Redesigning a minibinder for pyridoxal kinase

The target is a bacterial pyridoxal kinase.

Target sequence: MKNILAIQSHVVFGHAGNSAAEFPMRRLGANVWPLNTVQFSNHTQYGKWTGCVMPPSHLTEIVQGIADIGQLAHCDAVLSGYLGSAEQGEHILGIVRQVKAANPQAKYFCDPVMGIRKRAVSWRLASQSSMCVMRYPPAILSRLT

Starting binder: MSEAEKIKERLKERIIKLLKKAKNPDHRMELIVLYALLSINAVDSEEALKEMEDAIDEVEKQI

The two are predicted to dock like this:
Amino acid sequence: MKNILAIQSHVVFGHAGNSAAEFPMRRLGANVWPLNTVQFSNHTQYGKWTGCVMPPSHLTEIVQGIADIGQLAHCDAVLSGYLGSAEQGEHILGIVRQVKAANPQAKYFCDPVMGIRKRAVSWRLASQSSMCVMRYPPAILSRLT
Amino acid sequence: MSEAEKIKERLKERIIKLLKKAKNPDHRMELIVLYALLSINAVDSEEALKEMEDAIDEVEKQI
Repeated sequence: MKNILAIQSHVVFGHAGNSAAEFPMRRLGANVWPLNTVQFSNHTQYGKWTGCVMPPSHLTEIVQGIADIGQLAHCDAVLSGYLGSAEQGEHILGIVRQVKAANPQAKYFCDPVMGIRKRAVSWRLASQSSMCVMRYPPAILSRLT
Repeated sequence: MSEAEKIKERLKERIIKLLKKAKNPDHRMELIVLYALLSINAVDSEEALKEMEDAIDEVEKQI
């Protein structure tokens, strides 16, 4: 059974990010480690929402906690998507490096953002290579929050 | 149902069929991730859906 570290949004109402992706992956036979970048009432396309963006250091601290109990080497993939801030993107890239250091066979998957070919190319490189480095432009991050 | 949503459902059904054949755990993991990405609202442009289809095609060649 493959272990997937899913670094995505969480919404309380509805289906976005981890709230949309976690269950399908588990049902299809993956073990999912959901790490939420935000906790929002609903996805931002409703035009208004409440909630909070997790501090970027929170993401790194949680992954370090997993490493501290000896489990990071069992991570087979990192899946990243919706970001609450640009700084979270830099921490996610550091997390991918840390996972690949613990498990050199680990793969990185970054979801495509609407109509952005560069992210789709980065996803393909991650699935075909040992490491793909992706950076989220600030303008895209502000649209995703 | 929008055209993008119809394409997503067709691609998801295709992934389920491929999962019935796929034996290699790495290929299965890639298919599972592709299925999850199709379940996320952000994948709705014609270009993004084409990239998803190409990724599925690539995994299918290895199965």

Every structure here is a computer model, and every binding outcome is a prediction rather than a measurement.

1. What do R28D+L37Q, both in the binder's second helix, do? Predicted affinity falls, so the starting design remains the parent sequence. L37 nestles against target L79, D111, P112 and W123, whereas Q37 only grazes the surface, and D28 loses a faint contact with target L28. The binder shifts, breaking its D26 salt bridge to target K2. Lost hydrophobic packing is a plausible cause, though neither replacement is tested alone.

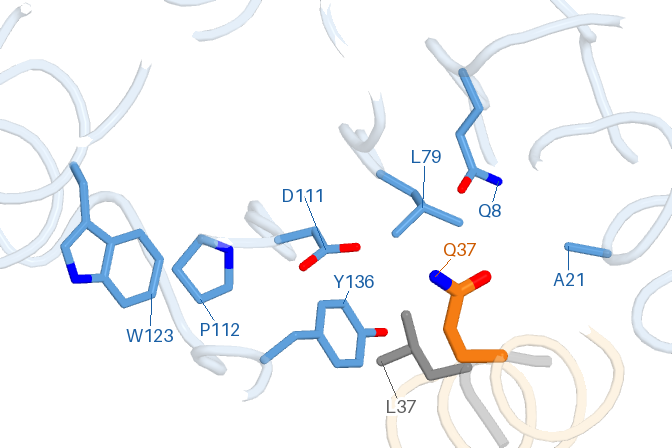
L37Q near target L79, D111, P112 and W123, with the old side chain gray, the new one orange and target residues blue. Only one of the repeated predictions is pictured each time, with dashes for its possible hydrogen bonds; the text goes by what most predictions agree on, which may be fewer bonds.

2. How does P25Q+A42L fare? It is predicted to be neutral, and neither replacement is kept. Binder position 25 brushes target K2 as either proline or glutamine. In the binder's loop, L42 trades alanine's light touch on target V113 for packing against Q45 and Y82, without evident benefit.

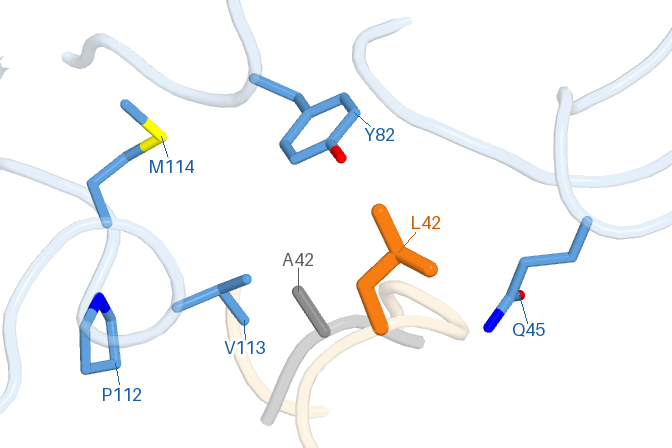
A42L beside target Q45, Y82 and V113.

3. What happens with the charge changes I40E+E47R? Predicted affinity holds about level, and the parent sequence stays. Loop residue E40 sits near the like-charged target D111, while R47, in the third helix, gives up a salt bridge to target R117. The binder shifts, and the contacts do not explain why these changes are tolerated.

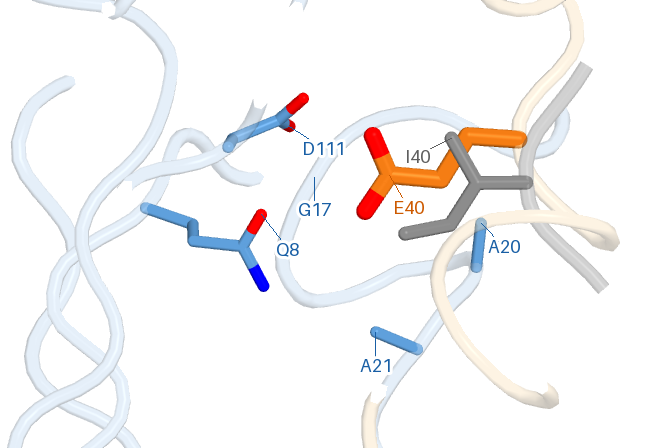
I40E with target A20, A21 and D111.

4. Does M29V+E51W help or hurt? It is expected to hurt and is dropped. M29 spans target K2, I4, D76 and A77, while the shorter valine reaches K2 and F109. In the third helix, W51 finds target P112, M134, Y136 and I140, but the binder shifts and its E30 loses a salt bridge to target K107. The losses may outweigh the new packing.

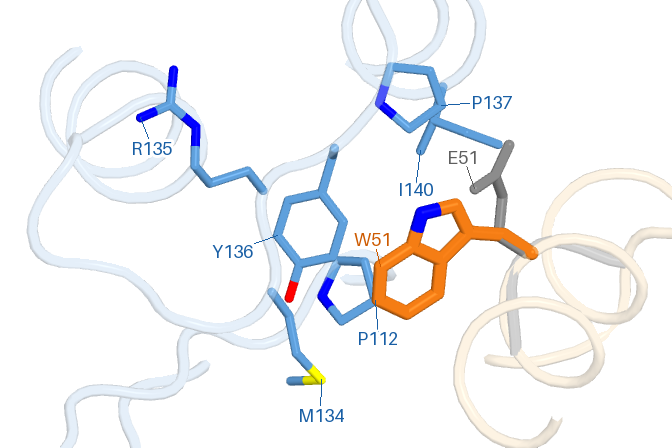
E51W among target P112, M134, Y136 and I140, with the old binder laid onto the new pose.

5. What about E51I+A55N, both in the third helix? Predicted affinity rises, and this becomes the parent sequence. E51 has no steady partner, but I51 settles against target P112, I116, Y136, P137 and I140, a largely hydrophobic patch that should suit isoleucine. N55 exchanges alanine's contact with target W123 for M134 and R135, and hydrogen-bonds to the R135 backbone. The binder shifts, bringing its L34 and L37 against target M134 and its E47 into a salt bridge with target R143. Either replacement, or both, could be responsible.

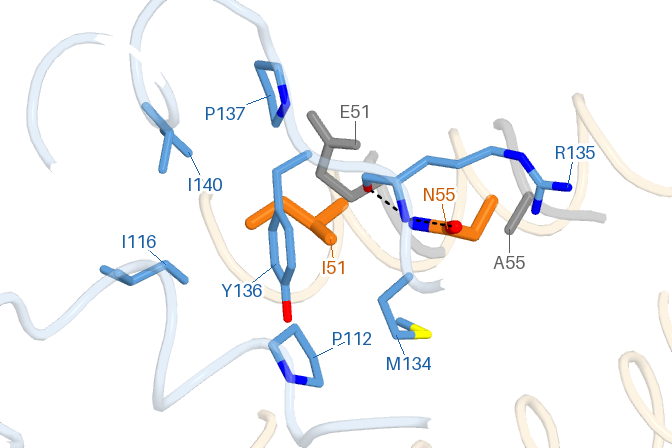
E51I+A55N with target P112, I116, M134, R135, Y136, P137 and I140.

6. How does the second helix take D26E+E30Y? The pair is computed to be strongly unfavorable and is discarded. In the parent sequence, D26 forms a salt bridge with target K2, and E30 now forms one with R135 while lying against F109. Both bridges vanish as the binder shifts, leaving E26 skimming target H15 and A16, and Y30 against target P24. The original acids may help position the helix.

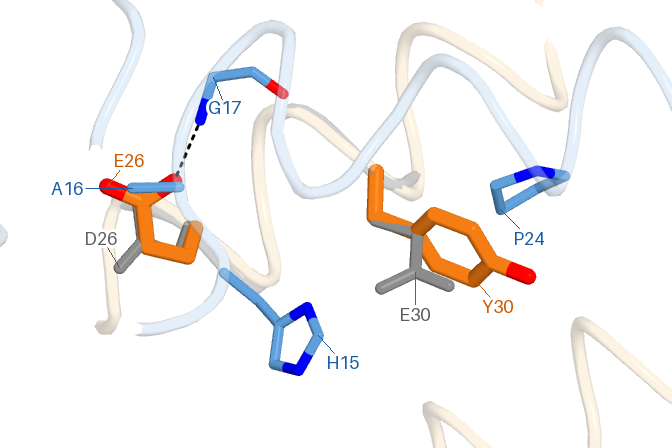
D26E+E30Y near target H15, A16 and P24, with the old binder laid onto the new pose.

7. What follows from E30K+N55Q? Predicted affinity falls, so the parent sequence stands. The binder docks differently, with K30 lacking a steady partner and Q55 lying against target P24, its backbone hydrogen bond gone. Lysine could be repelled by target R135, and glutamine may be too long to bond as asparagine does.

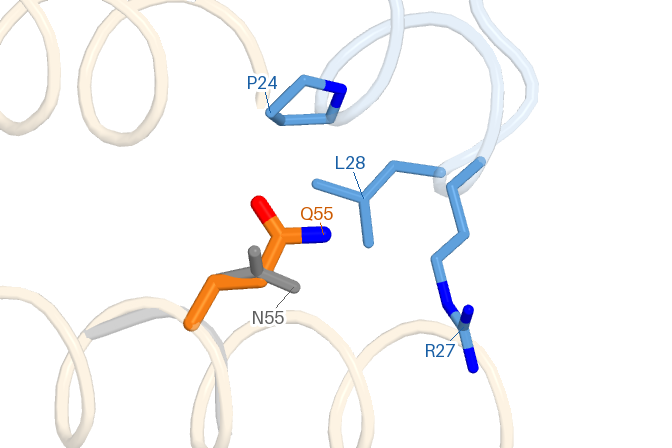
N55Q near target P24, R27 and L28, with the old binder laid onto the new pose.

8. Where does the conservative pair V33L+Y35F lead? Predicted affinity is essentially unchanged, and the pair is not adopted. L33 keeps target L79 and F109 and adds I4, which binder M29 lets go. F35 rests on target P24 and L28 just as tyrosine does, suggesting that the hydroxyl matters little.

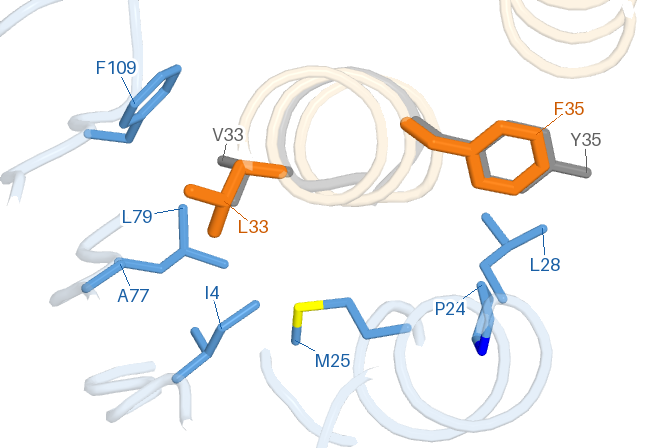
V33L+Y35F with target I4, P24, L28, L79 and F109.

9. What is the effect of P25Q+I32S? It is predicted to be highly deleterious and is rejected. I32, midway along the second helix, fits against target M25, L28 and A30, but the small, polar serine retains only L28. Q25 still just brushes target K2 and was tolerated in round 2, so lost hydrophobic packing at position 32 is the likelier cause.

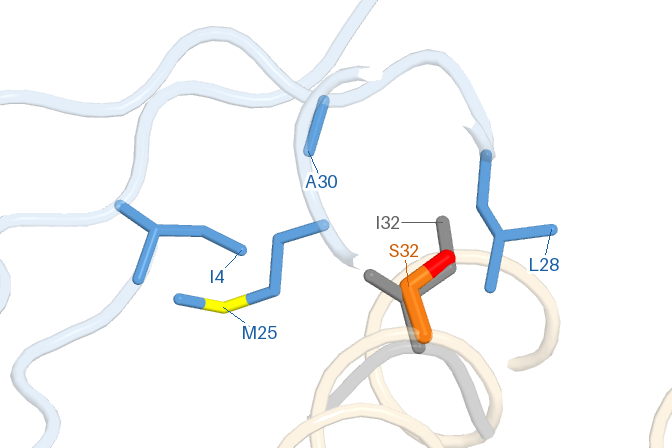
I32S beside target M25, L28 and A30.

10. How does I32E+E58Q compare with the parent sequence? Predicted affinity falls sharply, and neither replacement is kept. The binder cannot be placed reliably, so its new contacts are unknown. Burying a charge against target M25, L28 and A30 would probably be costly, although replacing E58, which leans on target R135, may contribute.

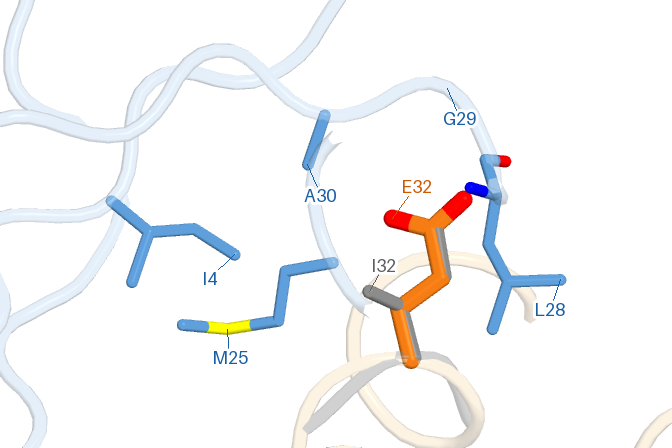
I32E near target M25, L28 and A30, with the variant laid onto the parent's pose.

11. And I32F+E58Q? This is expected to hurt badly and is set aside. Again the model yields no trustworthy placement. Phenylalanine is hydrophobic, so shape may matter as well where isoleucine meets target M25, L28 and A30, but the shared E58Q prevents a clean attribution.

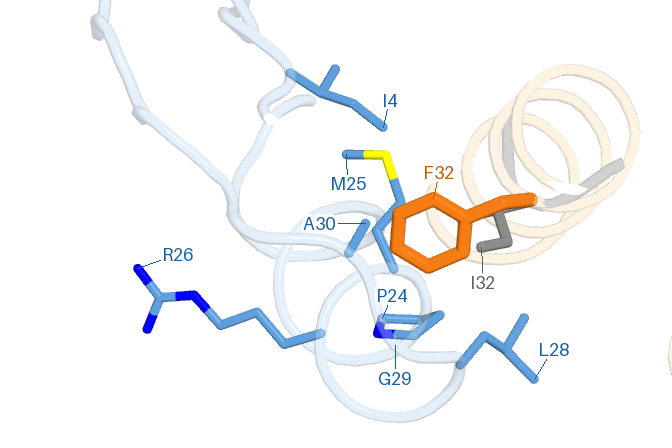
I32F near target M25, L28 and A30, with the variant laid onto the parent's pose.

12. What comes of I16Y+M52W, in the first and third helices? The pair is computed to be unfavorable and is dropped. Y16 firms up a light contact with target L28, and W52 meets target P112 as methionine does. However, binder A36 loses target A21 and binder L37 loses target M134, so the added bulk may disturb packing elsewhere.

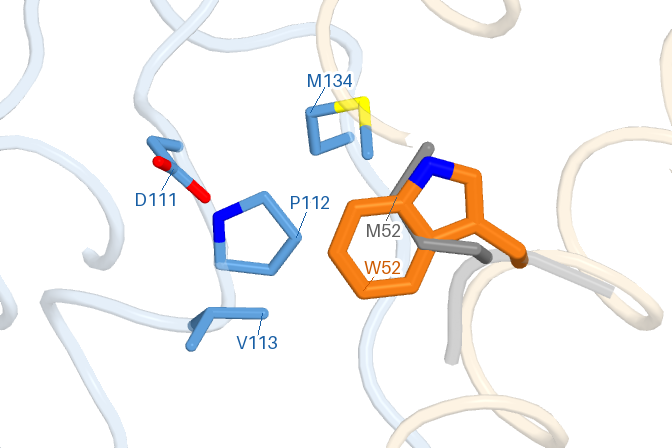
M52W with target D111, P112, V113 and M134.

13. Does M29W+N55V change the prediction? Predicted affinity falls, leaving the parent sequence in place. In a different binding arrangement, W29 leaves methionine's site around target I4 and A77 for one including Q8, A21 and L79, and hydrogen-bonds to the G17 backbone. V55 has no lasting contact, and its side chain cannot reproduce asparagine's hydrogen bond to target R135.

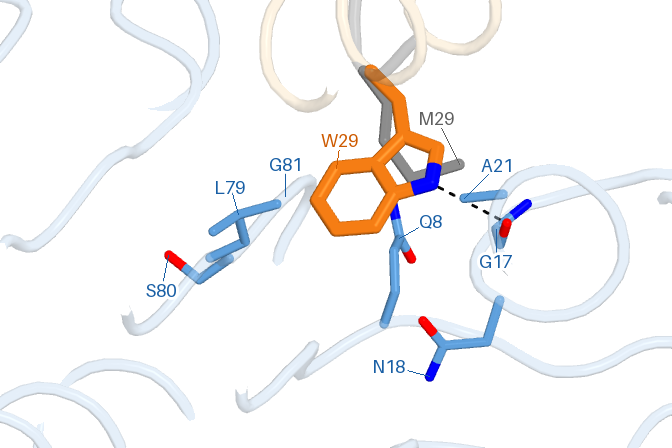
M29W among target Q8, G17, A21 and L79, with the old binder laid onto the new pose.

14. What does A36Y+V43G do? It is predicted to be deleterious and is not retained. Y36 keeps alanine's partners, target A21 and M25, and adds hydrogen bonds to Q8 and the G17 backbone. Yet binder Y35 loses target P24, and the loop's G43 loses target V113. The new bonds apparently fail to compensate.

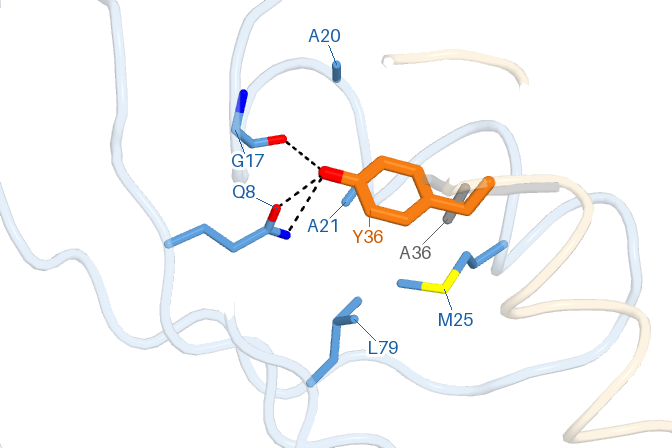
A36Y with target Q8, G17, A21 and M25.

15. How about A36I+A42L? Predicted affinity falls steeply, and the pair is discarded. I36 adds target P24 to A21 and M25, while binder Y35 again loses P24. L42, tolerated in round 2, merely grazes target Q45. This suggests that position 36 has little room for a larger side chain.

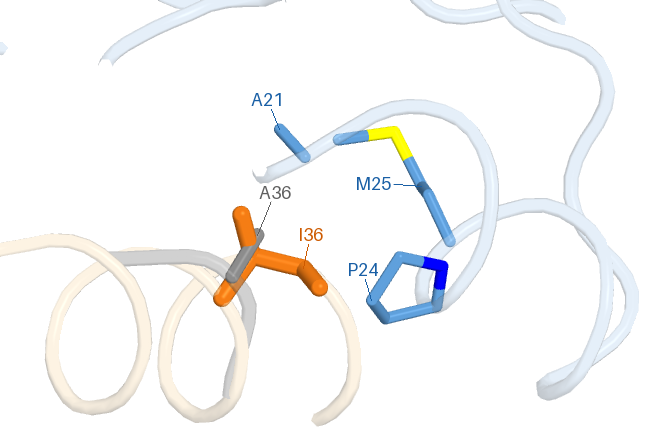
A36I against target A21, P24 and M25.

16. What results from I40N+Q62E? The pair is computed to be neutral, so the parent sequence stays. Loop position 40 only skims the target around G17 and A20, before and after, and E62 loses a faint contact with target R135. Such loose contacts may explain the tolerance.

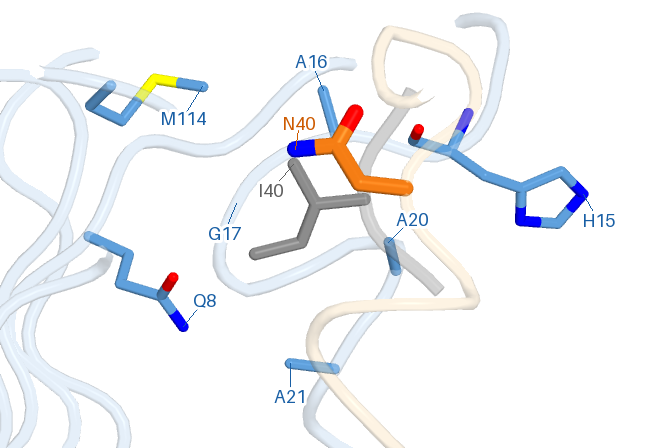
I40N near target H15, A16, G17 and A20.

17. Is E30L+A42E favorable or unfavorable? It is computed to be very unfavorable and is rejected. L30 keeps target F109 and adds L125, but cannot form the salt bridge to R135. E42 hydrogen-bonds to target H43, yet the binder shifts, separating its L34 and L37 from target M134 and breaking its E47 bridge to target R143. Either replacement could drive these losses.

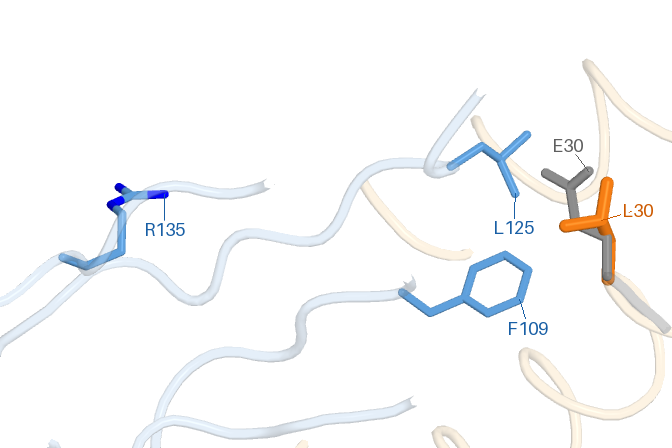
E30L with target F109, L125 and R135.

18. What happens with I32Y+N55H? It is expected to hurt, and the parent sequence is retained. The binder sits differently: Y32 meets target C110, D111 and M131 and hydrogen-bonds to the V133 backbone, while H55 lands on target L28. Both leave their former sites, perhaps because the rings fit poorly there.

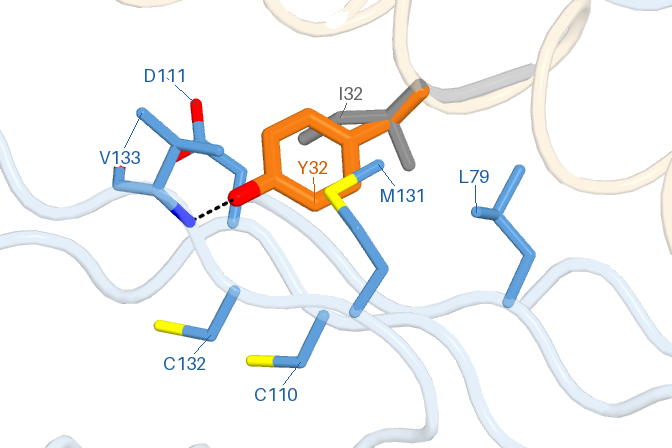
I32Y near target C110, D111, M131 and V133, with the old binder laid onto the new pose.

19. How does V33I+L37M fare in the second helix? It is predicted to be beneficial, and both replacements are kept. Position 33 holds on to target F109 and swaps L79 for I4. Position 37 retains target L79 and M134 and swaps D111 for F109. Flexible methionine may suit this nonpolar surface better, though its effect cannot be separated from that of I33.

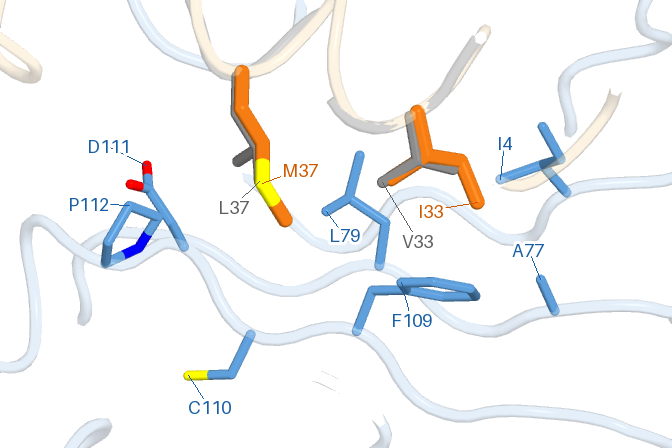
V33I+L37M with target I4, L79, F109 and D111.

The best design overall carries V33I+L37M+E51I+A55N, with a confidently modeled interface and higher predicted affinity than the start.

Final binder: MSEAEKIKERLKERIIKLLKKAKNPDHRMELIILYAMLSINAVDSEEALKIMEDNIDEVEKQI

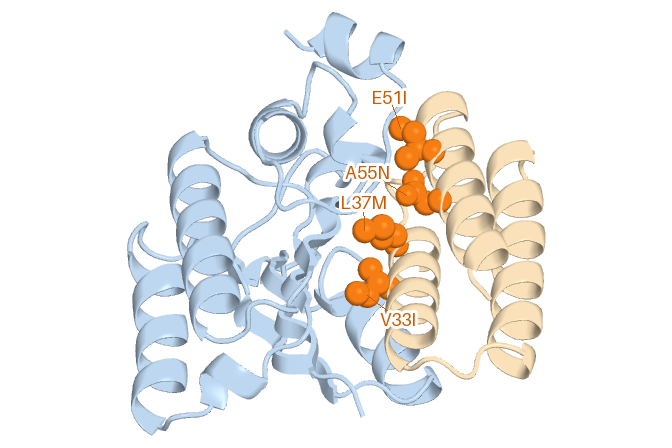
The final complex, with the target pale blue, the binder pale orange and the replaced side chains as orange spheres.

The predictions favor a hydrophobic face on the binder's second helix: M29 against target I4 and A77, I32 against M25, L28 and A30, and I33 and M37 around F109. Binder position 35 accepts tyrosine or phenylalanine, while 36 seems best left as alanine. Acidic D26 and E30 also appear worth keeping, though of the two only D26 has a salt bridge in the final model. On the third helix, the models favor I51 in the patch around target Y136 and I140, N55 bonding to the target R135 backbone, and E47 paired with target R143.

Because the replacements come in pairs, advice on single positions is an inference. The predictions argue against polar or aromatic residues at binder position 32, bulk at 36, glutamine at 37, and giving up M29, E30 or N55. They also caution against adding contacts at the cost of dislodging existing ones.